Mutating a minibinder against ribonuclease HI

The target was ribonuclease HI from Sphingomonadaceae: MSSVPLKLFFDGGCRPNPGRIEIGVVVRGVTHILDDCGHGTNSDAEWLAAIHALRVARELGAVSVDLRGDSALVVGQARGTARCRSAELRAHRDAFQTLAATFETVKIRHVGRSHNLAGIALARLHPR

The starting design was an 84-residue minibinder: NLYEEIVKFMTPSERREAERIARRYERKIKKASSERAKKRLFIQALLEIAKMLAENGSLELAQDIMDAVDEFDEKNGLDFWDEQ

Backbone model:
Amino acid sequence: MSSVPLKLFFDGGCRPNPGRIEIGVVVRGVTHILDDCGHGTNSDAEWLAAIHALRVARELGAVSVDLRGDSALVVGQARGTARCRSAELRAHRDAFQTLAATFETVKIRHVGRSHNLAGIALARLHPR
Amino acid sequence: NLYEEIVKFMTPSERREAERIARRYERKIKKASSERAKKRLFIQALLEIAKMLAENGSLELAQDIMDAVDEFDEKNGLDFWDEQ
């Protein structure tokens, strides 16, 4: 049964970089935040956000998903058009791919920062 | 059509800003040289409105607009995101 994929936005980062990781996922206008995800780089945080988006989608019962993120590197690595040059990045990609294989379809695409609802939601947690 | 349903839930301030964005893009669309360019500008206008709504904390409305963008993109074969 084909249906419209569940759209999820994801964003992850750390400030400073490297540093404490913060992750946001937005789905159906609802924000899912994780702020106790250890330490790492912005790339680690983005990967963990993509993985968390799949976990959220699974909890919602989705069979097909459309992931949107603003890290061209991580989106490219997930799509296979950019290399993972470290063991840490390869471990993230492998974890992502293992979880993605449990869905009928997983699409991931790049969106600009101004169109990433997850990034906007995370920024709103830090009013300045 | 979906946009008209979304507008009903905007605050008066959000509606005024959405109207300002729409008027700016209406002028750009009038000057565009092709139907494809006009359709891409229409998407850009909706995305600016979604950004404004998200920044105001209206994430449900913002995502409703993003869904309308994707539907319009698909129906018109624009491949908008893949061409950005």

All the structures and effects on binding described here were computed, and none was measured in a laboratory.

1. The L59→F variant was predicted to enhance affinity. In the binder's fourth helix, L59 had touched the target's G29 and L117. The phenylalanine kept G29 and reached V26 and T31 in the target's strands, along with I120, A121 and R124 in a neighboring helix. The broad ring probably covered this largely nonpolar patch more fully than leucine could. The variant became the reference, the design against which further mutations were judged.

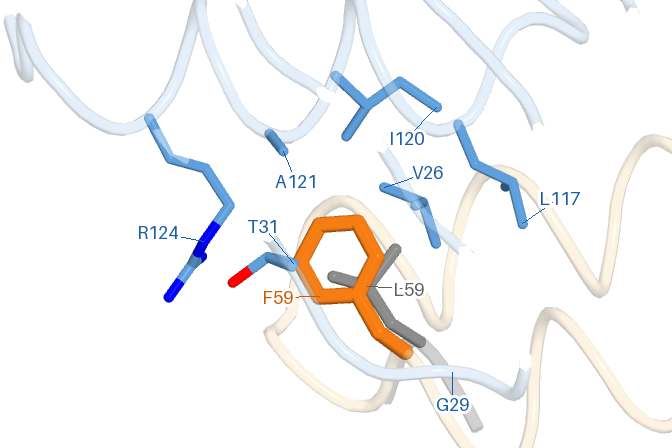
L59→F beside target residues V26, G29, T31, L117, I120, A121 and R124, with the old side chain in gray, the new one in orange and the target's residues in blue. These views use one predicted model apiece and draw its polar contacts as dashes; some don't hold up in repeat predictions, and the text doesn't count them.

2. With M66→V/E83→H in place, modelled binding was stronger than for the reference. M66, in the fourth helix, had lain against the target's F9 and L117, and the shorter valine kept only F9. Position 83, in the binder's tail, made no lasting contact as either residue, but its neighbor Q84 gained a contact with the target's V111 and a hydrogen bond to the backbone of G112. A neater fit at F9 or a better seated tail could account for the gain, and neither mutation was tested alone. Both were carried forward in the new reference.

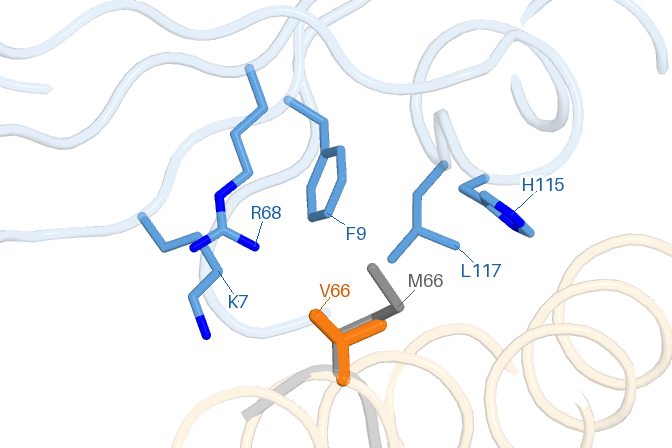
M66→V with the target's K7, F9, R68, H115 and L117.

3. As for K51→R, predicted binding was essentially unaffected. The lysine, in the binder's third helix, rested against the target's S114 and I120, and arginine did the same. Both are long, flexible and positively charged, which may be why they were interchangeable here. The reference kept K51.

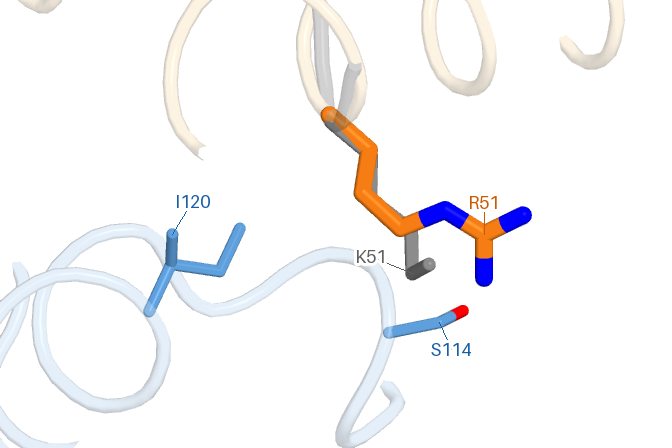
K51→R next to the target's S114 and I120.

4. With N56→R/V66→T, the binder likely ranked alongside the reference. Position 56, in the third helix, only grazed the target's R124 before and after. Threonine, which is shaped much like valine, preserved the contact with the target's F9 and added hydrogen bonding to K7. Such bonds often do little more than replace bonds to water, a possible reason the pair brought no gain. Neither mutation was kept.

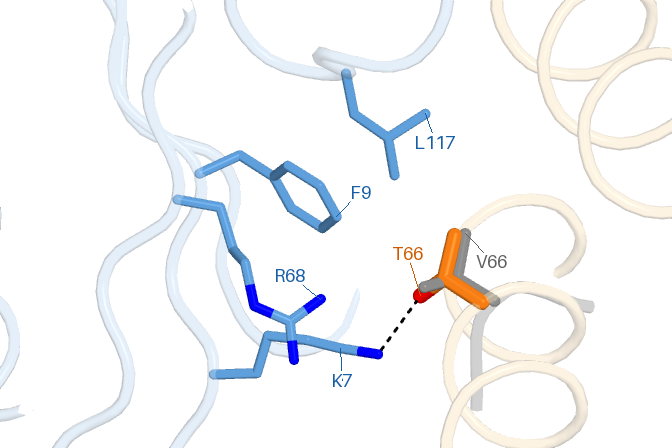
V66→T with target residues K7, F9, R68 and L117.

5. R36→F in the binder left computed binding as it was. This third-helix position lay away from the target, and neither side chain made a consistent contact. An aromatic ring had little to offer without a surface to cover, and R36 stayed.

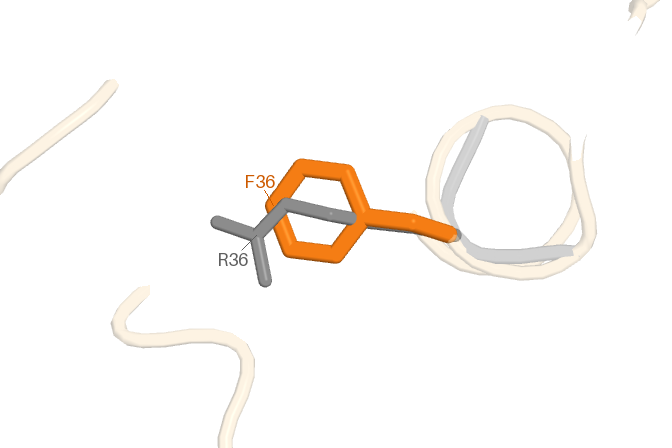
R36→F, with no target residue near enough to be drawn.

6. All told, the T11→D variant was expected to bind much as the reference did. Position 11 sat in a binder loop that did not engage the target with either threonine or aspartate. The added negative charge apparently had no partner there, and the mutation was dropped.

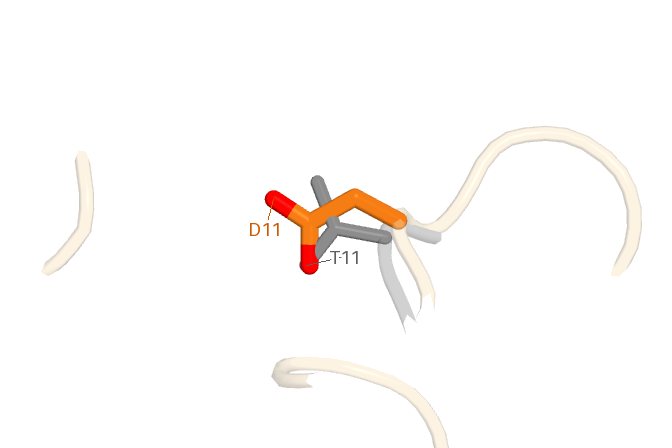
T11→D, with no target residue within drawing range.

7. The K51→Y variant was predicted to reduce affinity. Tyrosine still met the target's S114 and I120, but the binder's A62 lost touch with L117, while its F80 and Q84 picked up contacts with the target's H115. The local contacts alone did not explain the decline. Since arginine had been tolerated, a stiff, uncharged ring may have suited this spot less well than a flexible, charged chain and shifted the binder. K51 was retained.

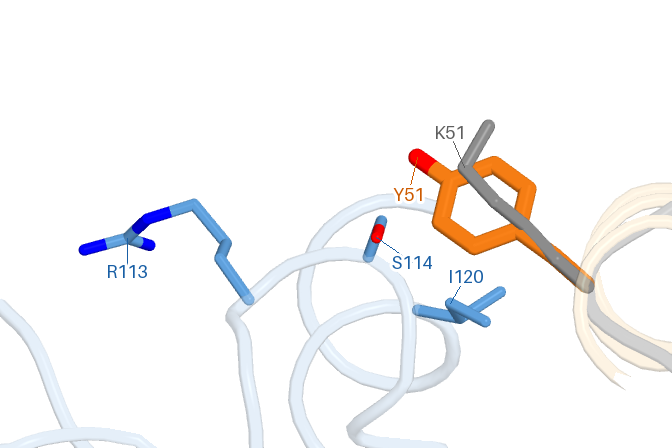
K51→Y near the target's R113, S114 and I120.

8. With E60→K in place, modelled binding was about the same as for the reference. The glutamate, in the fourth helix, leaned on G29 in a target loop, whereas lysine just brushed R28, G29 and V30. Glutamate had formed no salt bridge, which probably explains why reversing the charge mattered so little. The reference was unchanged.

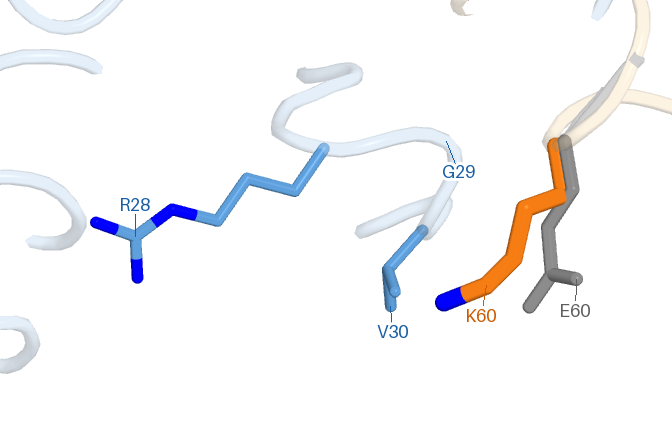
E60→K beside the target's R28, G29 and V30.

9. For E48→Q/A54→I, predicted binding suffered badly. Both positions were in the third helix, where residue 48 stayed clear of the target in either form. A54 had sat against the target's I120, and isoleucine extended to L117 and A121 as well. However, the binder's F59 lost V26 and I120, and its K51 lost S114. New contacts from the binder's D70 to K7, and from F80 and Q84 to H115, did not make up for this. The bulkier residue at 54 may have wedged the surfaces apart, though this pair alone could not establish that. Both mutations were discarded.

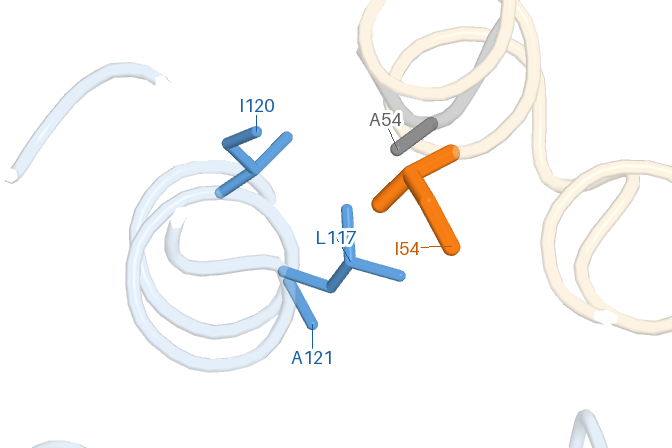
A54→I with target residues L117, I120 and A121.

10. With A54→L/D67→K, the binder likely ranked far below the reference. No reliable bound arrangement emerged, so the new contacts could not be read. In the reference, A54 touched the target's I120, and D67, in the fourth helix, formed a salt bridge with the target's K7. Leucine could have crowded the first site, and lysine would have put like charges together at the second. Either or both might have been responsible, and neither was kept.

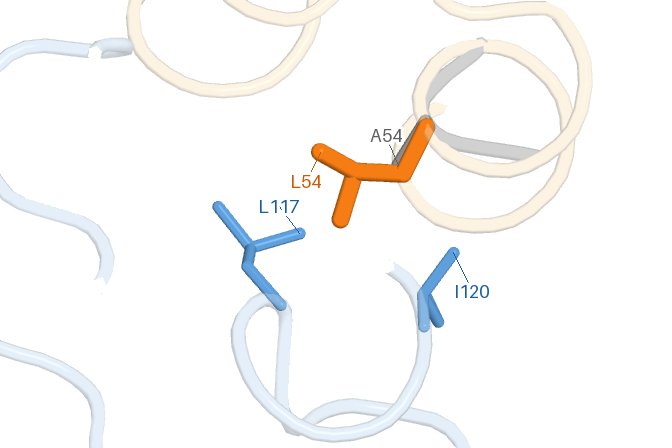
A54→L, with the variant laid onto the reference's pose, beside the target's L117 and I120.

11. K38→A in the binder made no real difference to computed binding. Neither the lysine nor the alanine at this third-helix position held any contact with the target, so trimming the side chain removed nothing from the interface. The reference kept its lysine.

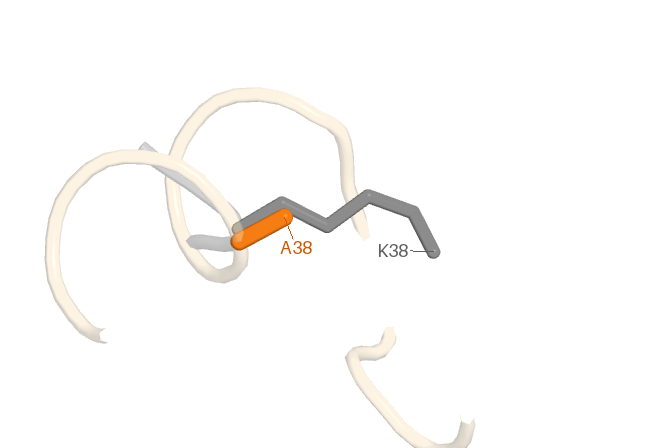
K38→A, with no target residue close enough to appear.

12. Overall, the A62→Y variant was expected to bind much more weakly. A62, in the fourth helix, sat against the target's L117. Tyrosine kept that contact, reached F9 and hydrogen-bonded to the backbone of H115. Around it, the binder's Q63 traded the target's G29 for F9, V27 and a hydrogen bond to the backbone of R28, and the binder's K51 and F59 both came away from I120. The large ring seemed to make its own contacts at the expense of the surrounding fit, and A62 stayed.

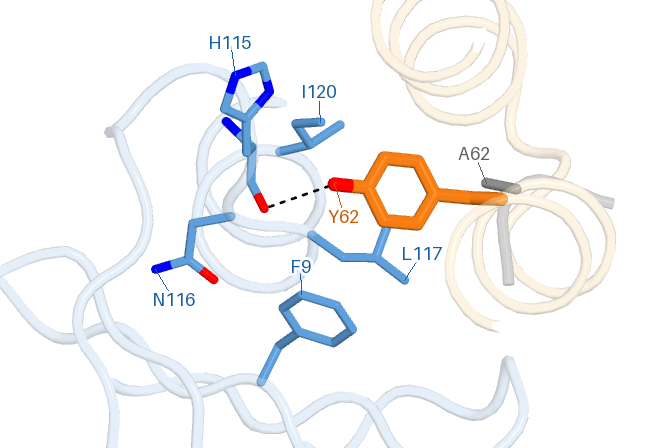
A62→Y among the target's F9, H115, N116, L117 and I120.

13. The A54→I variant, this time with no accompanying mutation, was predicted to reduce affinity sharply. The reference's alanine had fitted against the target's I120, but with isoleucine the complex could not be modelled with confidence. This mutation was therefore enough for a large loss without E48→Q. Together with the leucine variant, it suggested that position 54 had little room for a bigger side chain, even a hydrophobic one. Alanine was retained.

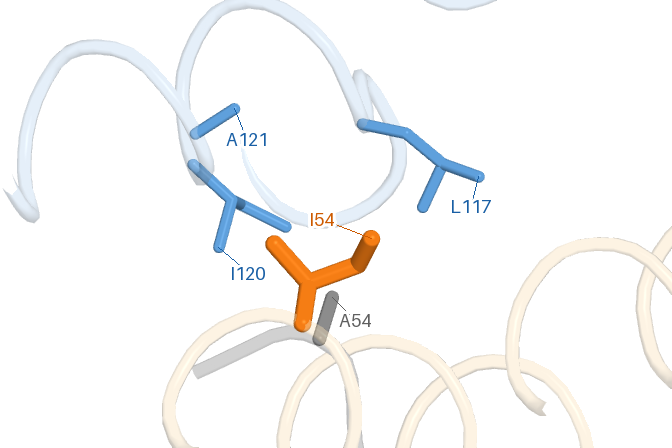
A54→I and the nearby target residues L117, I120 and A121.

14. With V7→A/E60→K in place, modelled binding matched that of the reference fairly closely. The binder's position 7, in its first helix, was out of contact with the target before and after. Lysine at 60 rested on the target's G29 just as glutamate had, again suggesting that this contact did not depend on charge. Neither mutation was carried forward.

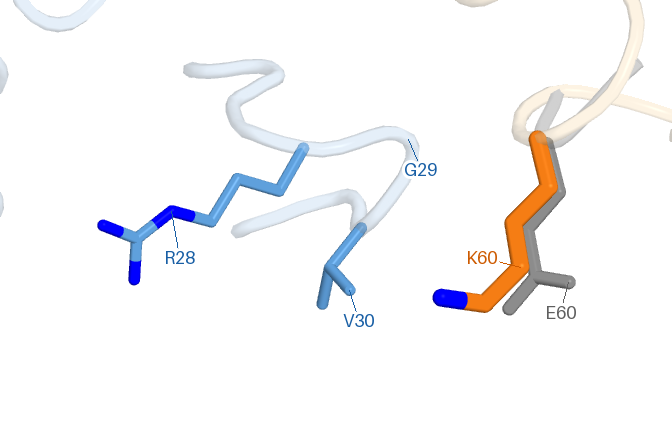
E60→K with the target loop residues R28, G29 and V30.

15. In the case of Q44→D/E60→K, predicted binding hardly moved. Position 44, in the third helix, found no regular partner on the target as glutamine or aspartate. Lysine at 60 replaced glutamate's contact with the target's G29 with a glancing approach to R28 and G29. Both positions appeared to contribute little, and the reference stood.

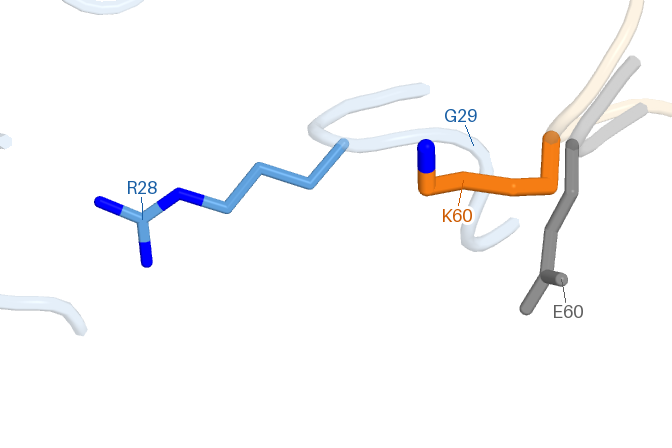
E60→K alongside the target's R28 and G29.

16. With E55→H/F59→N, the binder likely ranked far below the reference. Histidine, in the third helix, preserved glutamate's contact with the target's I120 and its backbone hydrogen bond to R124. The small, polar asparagine kept only G29, giving up the ring's hold on V26, T31, L117, I120, A121 and R124, and the binder's A62 also lost L117. Losing that nonpolar cover was the likelier cause, in keeping with the first variant, although a contribution from E55→H could not be excluded. Both mutations were set aside.

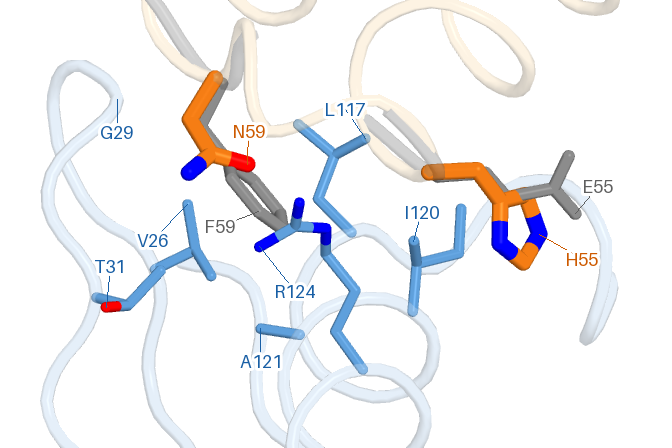
F59→N/E55→H with target residues V26, G29, T31, L117, I120, A121 and R124.

The best design overall was the second variant, which carried L59→F/M66→V/E83→H relative to the start. It was predicted to bind far better than the starting design, with a confidently modelled interface. Its sequence was: NLYEEIVKFMTPSERREAERIARRYERKIKKASSERAKKRLFIQALLEIAKMLAENGSFELAQDIVDAVDEFDEKNGLDFWDHQ

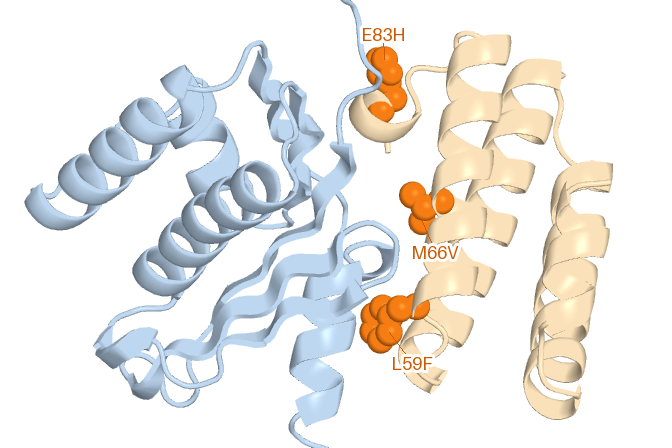
The whole final complex, with the target in pale blue, the binder in pale orange and the side chains that differ from the start as orange spheres.

For this target, the predictions favored a large aromatic side chain at binder position 59, spanning the patch from the target's V26 and T31 to L117, I120, A121 and R124. Nearby they favored alanine at 54 and 62, close against the target's I120 and L117. Position 51 did best with a flexible, positive lysine or arginine beside S114 and I120. A compact residue at 66 suited the target's F9, although valine and threonine were each tried only alongside another mutation.

The modelled interface also included salt bridges from the binder's D67 to K7 and from D70 to K7 and R68, which argued for acidic residues there. The binder's L47 and W81 met the target's H115, with W81 also reaching R109 and V111. Its Q63 lay along R28 and G29, and Q84 hydrogen-bonded to the backbone of H110 and G112. None of these binder positions was tested in isolation.

The predictions argued against added bulk at 54 or 62, tyrosine at 51 and, less directly, a small polar residue at 59 or a positive charge at 67. Changing the charge at 60 or altering positions away from the target offered little. Above all, they favored preserving the close fit around the target's L117 and I120, since new contacts gained at its expense went with weaker modelled binding.